The ribosomal protein eL31 poses a problem of mixed chemistry: its site is crowded with lysines and arginines, yet also exposes proline, valine and tryptophan. The binder, an antibody Fv, has to accommodate both charged and nonpolar surface. Nothing here has been tested at the bench; all structures and binding outcomes are computed.

Target: MAPTKKGEKKKGRSAINEVVTREYTINVHKRIHGVSFKKRAPRAIKEIRKFAVKEMGTPDVRIDTRLNKAVWSKGVRNVPYRIRVRLSRKRNEDEDSPNKLYTLVTYVPVTTCKGLQTVNVDEN

Starting Fv: VH: QVQLQQSGAELMKPGASVKISCKATGYSILDDIMAWVKQRPGHGLEWIGEIYARYGFANYNEKFKGKATFTADTSSNTAYMQLSSLTSEDSAVYYCARKSRSTEALDYWGQGTTLTVSS VL: DIQMTQTTSSLSASLGDRVTISCRASQDIEKFLNWYQQKPDGTVKLLIYYVSYLHSGVPSRFSGSGSGTDYSLTISNLEQEDIATYFCQQNHDFDWTFGGGTKLEIK

A model of the two together, with the target as the first chain:
């Protein structure tokens, strides 16, 4: 019966299977509170990955070079308090990969994060 | 095609130092993190630490601070671990392993290097 | 440090069996849990990352489950090549820790 109902689809792909792009502000300072200052930059990257895994539901998270530079730019001790990022869940083009989706995390340079909300980005 | 080739077994006396190498092929050590793991007979796996070759930064398990020192030579695509002031407690198999930038799992491991420290 | 406990240190099973290996964390690790296989010759390979995602080339008879503090690895249809020691590992914390390992032997 399902094949003959053109308008009735299997309840769509889970949100996890959709290509989606959203912008977020991540409170890095809150997420690394209490961390040794000698480990702040690598710890900040780890917290950004954990954020992306939770928000996008994929364990394969790829950090763009510009984001790495933004986090590491003031050395291992001095990380941005807040950082604006774009999380893009994308299809993995390697068909031999067991995982069909990954999340690309890119840096969104802004003068201030104040008042910025989580938004969907249509161009993806 | 990713492979990690470690240097051969070492027999050392107490108080000496040893340097274990881990040569990577199939990727650049600047692109991922190199971790080091210890396994004593009858014991599990113990994380020693890791090196971020791109940033010249090493993170050590507190237990191994002062014992282990990590370096990397990007021209030969080789990571190194030096163990100092050897004791019998350092007798173990030591592995290098790549920490994936995307999943942070140890997705490829070297073959292991056996270190024996005896008087 | 987050302690990872594998209460079963050794386990015997027959070919074709379904085997489950348990792993418990001392605190919630939010599914940042990986599984490794160490063969008798010392070779170590990643099996599963983030609880249930198979690493490339790993047979589908391996599966993982769990959340919070309790996790497991299941091997269905046990094969001779599955003789190994299996380790869980958390990568939730910056300082990683491994479980003590579970040695699997075939009768």
């Amino acid at each position: 019966m399902a094949p003959t109902k053109k308008g009735e689809k299997k309840k769509g792909r889970s949100a996890i299977n959709e290509v989606v792009t959203r912008e977020y502000t991540i409170n890095v300072h809150k997420r690394i509170h209490g961390v040794s200052f000698k480990k702040r930059a690598p710890r900040a990257i780890k917290e950004i990955r954990k954020f992306a895994v939770k928000e996008m539901g994929t364990p394969d998270v790829r950090i763009d070079t510009r984001l790495n530079k933004a986090v590491w730019s003031k050395g291992v001790r001095n990380v941005p308090y807040r950082i604006r990022v774009r999380l893009s869940r994308k299809r993995n083009e390697d068909e031999d990969s067991p995982n069909k989706l990954y999340t690309l995390v890119t840096y969104v340079p802004v003068t201030t994060c104040k008042g910025l909300q989580t938004v969907n980005v249509d161009e993806n | 095609q990713v492979q990690l080739q470690q240097s051969g077994a070492e027999l050392m006396k107490p108080g000496a130092s040893v340097k274990i190498s881990c040569k990577a092929t199939g990727y650049s050590i600047l692109d991922d993190i190199m971790a080091w793991v210890k396994q004593r007979p009858g014991h599990g796996l113990e994380w020693i630490g890791e090196i971020y070759a791109r940033y010249g930064f090493a993170n050590y398990n507190e237990k191994f601070k002062g014992k282990a020192t990590f370096t990397a030579d990007t021209s030969s695509n080789t990571a190194y671990m030096q163990l100092s002031s050897l004791t019998s407690e350092d007798s173990a198999v030591y592995y290098c392993a790549r920490k994936s930038r995307s999943t942070e799992a140890l997705d490829y491991w070297g073959q292991g290097t056996t270190l024996t420290v005896s008087s | 440090d987050i302690q990872m406990t594998q209460t079963t240190s050794s386990l015997s099973a027959s070919l074709g069996d379904r085997v489950t290996i348990s792993c418990r964390a001392s605190q919630d690790i939010e599914k940042f849990l990986n599984w490794y296989q160490q063969k008798p010759d010392g070779t170590v390979k990643l099996l599963i990352y983030y609880v249930s995602y198979l690493h490339s080339g790993v047979p589908s008879r391996f599966s993982g489950s769990g959340s919070g503090t309790d996790y497991s690895l299941t091997i269905s249809n046990l094969e001779q090549e599955d003789i190994a020691t299996y380790f869980c590992q958390q990568n939730h914390d910056f300082d990683w820790t491994f479980g003590g390992g579970t040695k699997l032997e075939i009768k």

Numbering is sequential along each chain. Binder residues are marked heavy or light, and all others belong to the target. Each candidate is compared with the parent, the best design so far.

## Candidate 1

The edits are heavy I33Y and S102F. Heavy Ile33 has no steady contact, while heavy Ser102, in CDR-H3, hydrogen-bonds through its backbone to Arg49 and Val61. The pair is predicted to boost affinity and is carried forward. Heavy Phe102 keeps both bonds and adds packing against Arg62, while heavy Tyr33 grazes Pro42 and Trp72. Heavy Tyr52 trades Pro42 for a hydrogen bond to Asn68. Extra buried surface may explain the gain, though neither edit is isolated.

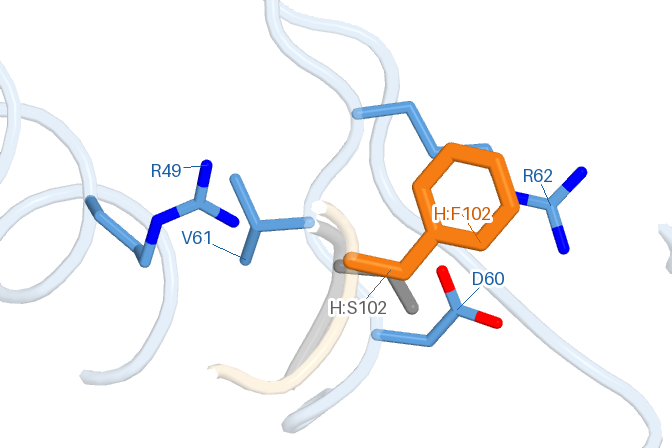
Heavy S102F near Arg49, Val61 and Arg62, with the old side chain gray, the new one orange and target residues blue. Dashes in these pictures mark polar contacts in a single prediction; some don't hold up in repeat predictions, and the text doesn't count them.

## Candidate 2

Light E30D shortens an acid that brushes Lys50, and light H92W replaces a histidine whose backbone bonds to that lysine. With these edits, the modelled association deteriorates sharply, so the parent stays. Light Asp30 loses contact, light Trp92 keeps the bond and packs on Lys50, and light Phe94 leaves Lys46. Shorter reach or crowding could be responsible.

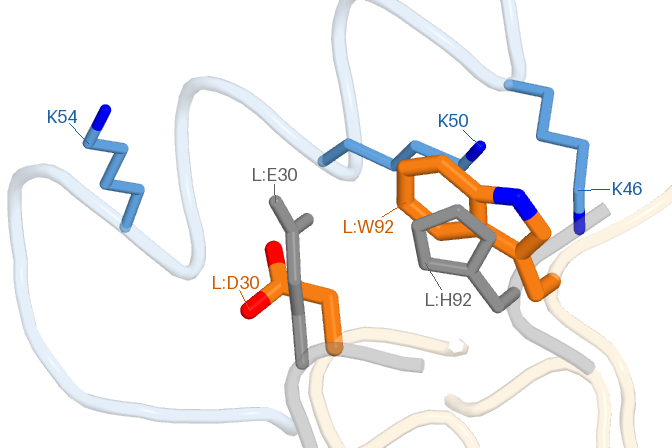
Light H92W and E30D beside Lys46, Lys50 and Lys54.

## Candidate 3

Heavy Y52L and N59L alter CDR-H2, where the tyrosine bonds to Asn68 and packs on Trp72, and the asparagine bonds to Lys39. Think of this as a predicted downgrade, which is not kept. Heavy Leu52 makes no steady contact, and heavy Leu59 merely packs on Lys39. Two lost hydrogen bonds and a missing ring are plausible costs.

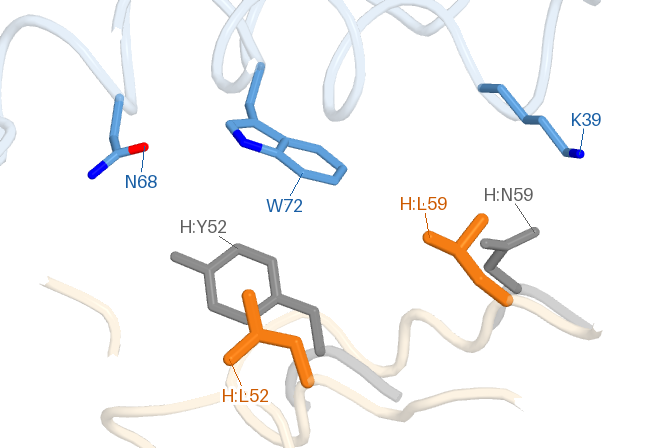
Heavy Y52L and N59L with Lys39, Asn68 and Trp72.

## Candidate 4

Heavy F102M replaces the ring against Arg62, and light Y50I the ring against Val53 and Pro59. These mutations severely compromise predicted affinity and are dropped. No reliable binding pose emerges, so any need for flat aromatic faces here remains an inference.

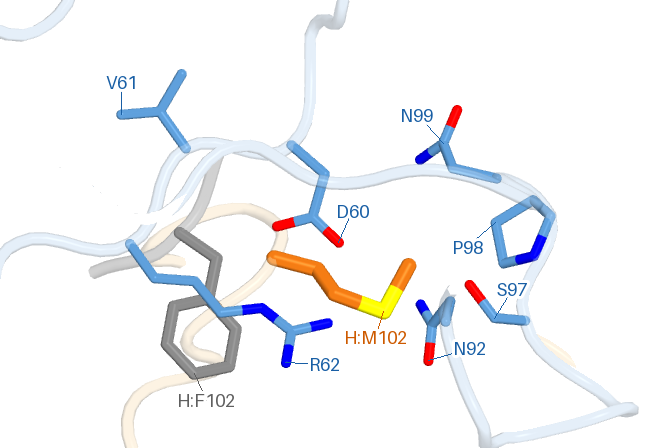
Heavy F102M near Asp60, Val61 and Arg62.

## Candidate 5

Light F94L changes a CDR-L3 residue lying against Lys39, Pro42, Arg43 and Lys46. The computed association improves, making this the new parent. Light Leu94 keeps all four partners, although light Phe32 loses Val53. A smaller, branched hydrophobe may fit better among the long basic side chains, but the contacts alone do not explain the gain.

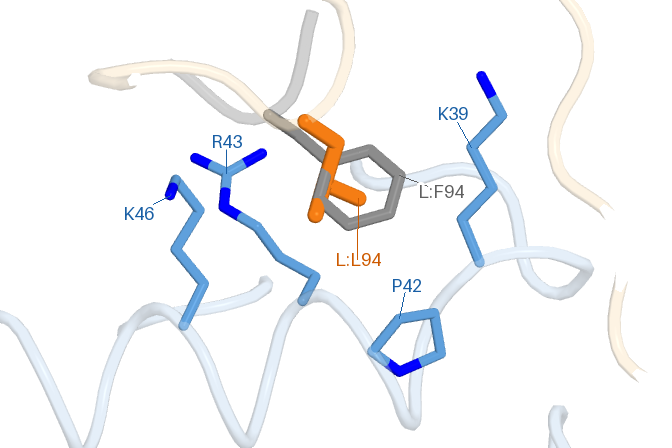
Light F94L among Lys39, Pro42, Arg43 and Lys46.

## Candidate 6

Heavy Y55P comes with light S56T and D93E. The old residues respectively pack on Trp72, bond to the Asp96 backbone and skim Lys46. This is a large predicted downgrade, and the parent stands. Light Glu93 gains a salt bridge to Arg43, but heavy Pro55 loses contact, light Thr56 only grazes the target, and heavy Tyr52 loses its Asn68 bond. These losses apparently outweigh the new charge pair.

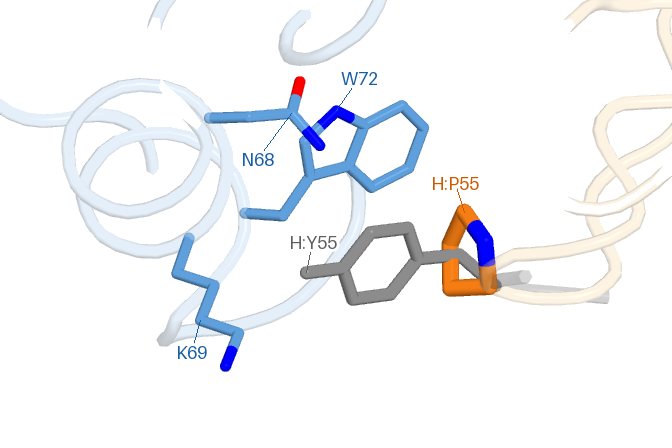
Heavy Y55P near Asn68, Lys69 and Trp72.

## Candidate 7

Light Y49I and Y53R replace two tyrosines on Pro59. The first, a framework residue, also bonds to Asn99, and the second packs against it. Expected affinity falls steeply, and both edits are discarded. Light Arg53 retains its partners, but light Ile49 loses the bond and scarcely reaches Pro59. Heavy-chain contacts with Asn68 and Val76 also disappear. Proline stacks well on aromatic rings, which may be what is missing.

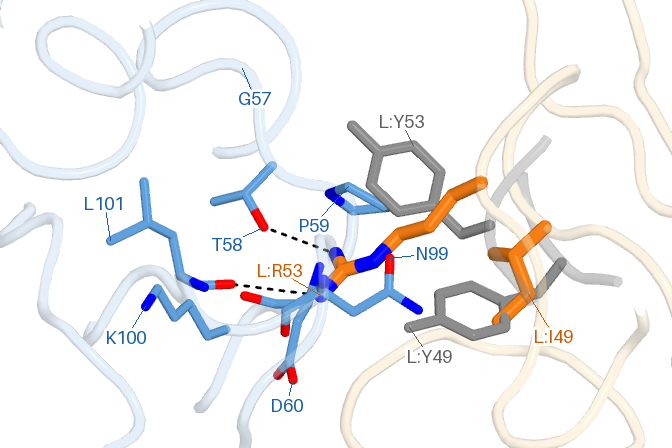
Light Y53R and Y49I around Pro59 and Asn99.

## Candidate 8

Heavy F102S restores serine in place of the ring on Arg62, while light F32Y adds a hydroxyl to the ring on Lys50. The modelled association becomes much weaker, so the parent remains. The backbone bonds and Lys50 packing survive, but the Arg62 contact goes. That suggests heavy Phe102 matters, although the added hydroxyl could share the blame.

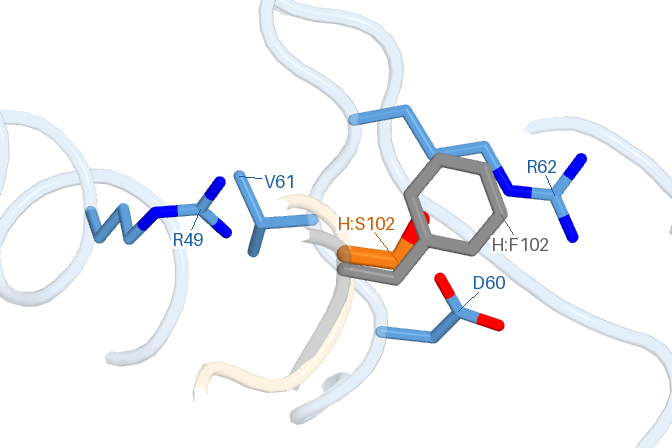
Heavy F102S beside Arg49, Val61 and Arg62.

## Candidate 9

Heavy Y33N, light Y53T and light L94G shrink residues that respectively graze Pro42 and Trp72, cover Pro59 and Asn99, and nestle among Lys39, Pro42, Arg43 and Lys46. Count this as a major downgrade to predicted binding, left behind. The model settles on no convincing pose, perhaps because three patches lose packing at once.

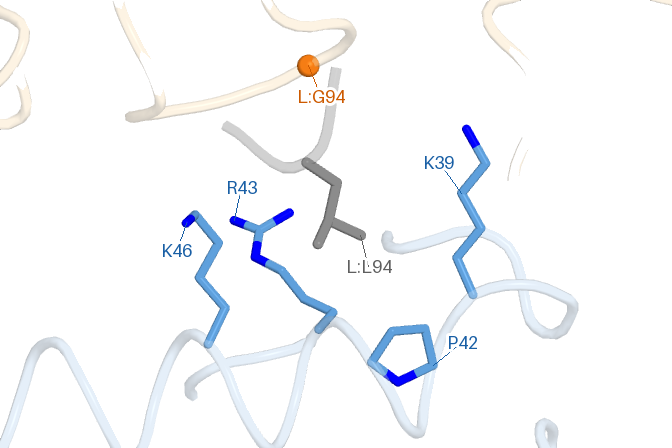
Light L94G, laid onto the parent's pose, with Lys39, Pro42, Arg43 and Lys46.

## Candidate 10

Light E30I and D93Y remove two acids, one forming a salt bridge with Lys54 in this parent and one skimming Lys46. The mutations badly compromise computed affinity and are set aside. The pose is uncertain, but losing negative charge opposite so basic a surface is a plausible cause.

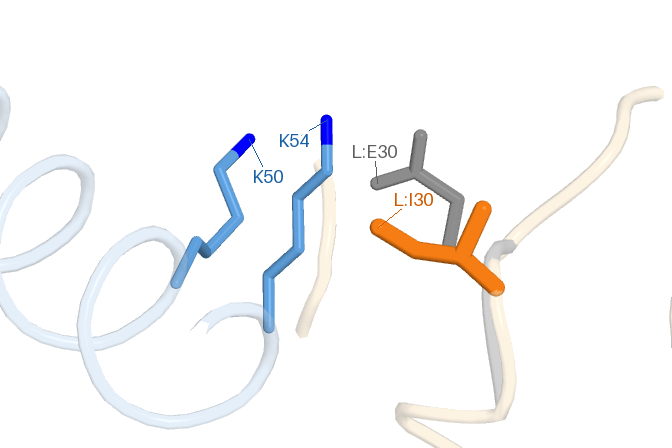
Light E30I near Lys50 and Lys54.

## Candidate 11

Heavy Y55V and R101L accompany light Y49M. Heavy Tyr55 packs on Trp72, the heavy Arg101 backbone bonds to Arg49, and light Tyr49 engages Pro59 and Asn99. The predicted association deteriorates greatly, leaving the parent in place. With no dependable pose the cause is unclear, though both tyrosines were also replaced in earlier setbacks.

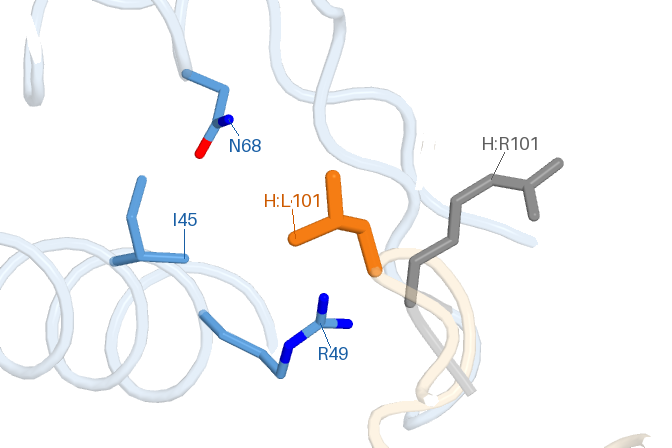
Heavy R101L near Ile45, Arg49 and Asn68.

## Candidate 12

Light N91K changes a CDR-L3 residue whose backbone bonds to Lys46. It amounts to a steep predicted downgrade and is not retained. The bond persists, but light Leu94 loses Lys46, heavy Phe57 loses Pro42, and heavy Lys65 approaches the like-charged Lys38. Despite new contacts elsewhere, a longer, positive side chain beside Lys46 probably unsettles the fit.

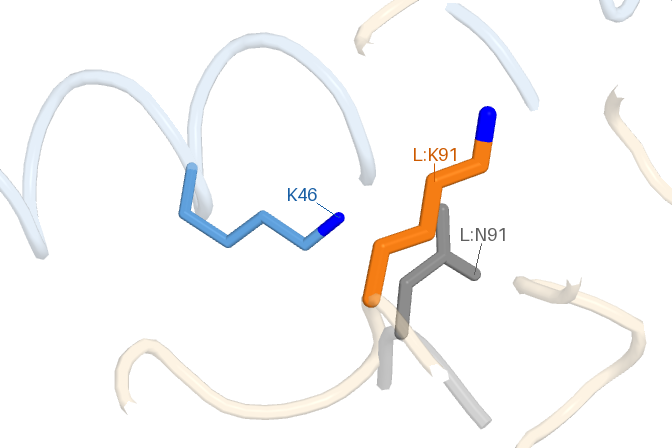
Light N91K beside Lys46.

## Candidate 13

Heavy R101P and T103F join light W96F. The arginine's backbone bonds to Arg49, the threonine brushes Arg49, Pro59 and Asp60, and the tryptophan has no steady contact. The trio boosts predicted affinity and becomes the parent. Heavy Pro101 keeps the bond, heavy Phe103 touches only lightly, light Phe96 stays clear, and heavy Phe102 gains packing on Asp60. Stiffening CDR-H3 or shedding positive charge may help, but credit cannot be divided.

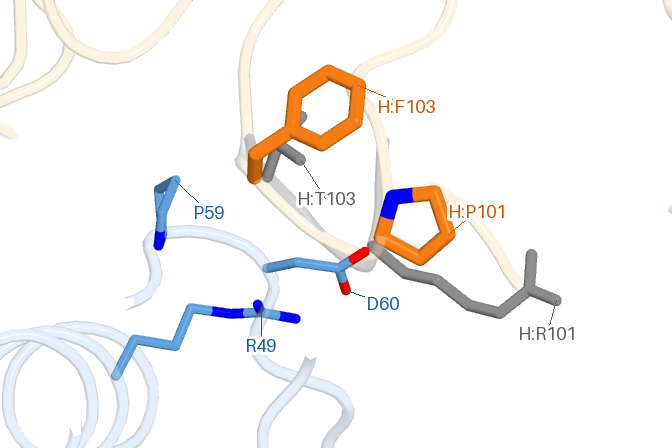
Heavy R101P and T103F with Arg49, Pro59 and Asp60.

## Candidate 14

Heavy Y55W enlarges the ring on Trp72, and light D95L removes the acid paired with Lys39. The modelled association worsens markedly, and neither edit is kept. The salt bridge vanishes, heavy Trp55 only grazes Asn68, and heavy Tyr52 loses both Asn68 and Trp72. Lost charge pairing and a displaced CDR-H2 may both contribute.

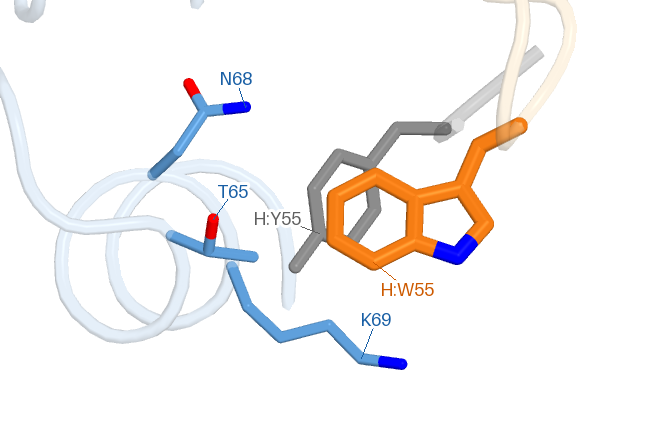
Heavy Y55W, with the old binder laid onto the new pose, near Thr65, Asn68 and Lys69.

## The resulting design

Candidate 13 is the best overall, with a confidently modelled interface and far better predicted binding than the start. It carries heavy I33Y, R101P, S102F and T103F, plus light F94L and W96F.

Final Fv: VH: QVQLQQSGAELMKPGASVKISCKATGYSILDDYMAWVKQRPGHGLEWIGEIYARYGFANYNEKFKGKATFTADTSSNTAYMQLSSLTSEDSAVYYCARKSPFFEALDYWGQGTTLTVSS VL: DIQMTQTTSSLSASLGDRVTISCRASQDIEKFLNWYQQKPDGTVKLLIYYVSYLHSGVPSRFSGSGSGTDYSLTISNLEQEDIATYFCQQNHDLDFTFGGGTKLEIK

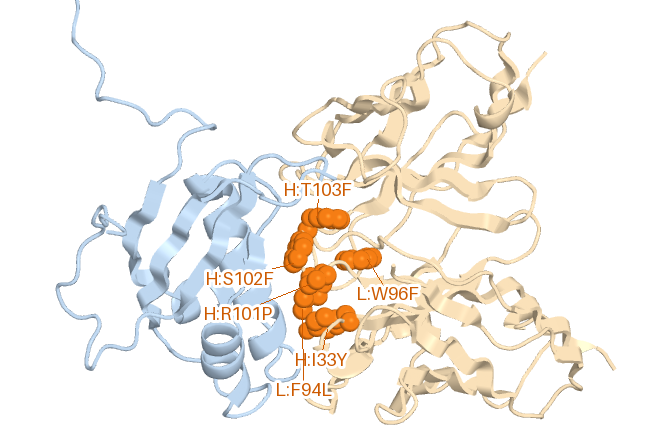
The final complex, with the target pale blue, the binder pale orange and changed side chains as orange spheres.

## What this target wants

The predictions favor aromatic cover on two patches: heavy Tyr52, Tyr55 and Phe57 around Trp72, and light Tyr49, Tyr50 and Tyr53 around Pro59. They also favor CDR-H3 backbone bonds to Arg49 and Val61, with heavy Phe102 against Asp60 and Arg62, and leucine over phenylalanine at light 94.

The basic surface appears to suit acids: heavy Glu104 pairs with Lys46 and Arg49, light Asp95 pairs with Lys39, and light Glu30 lies near Lys50 and Lys54. Light Asn91 and His92 add backbone bonds to Lys46 and Lys50.

The modelled outcomes argue against lysine at light 91 and, less directly because those edits came in groups, against removing the light-chain acids or replacing the contacting tyrosines.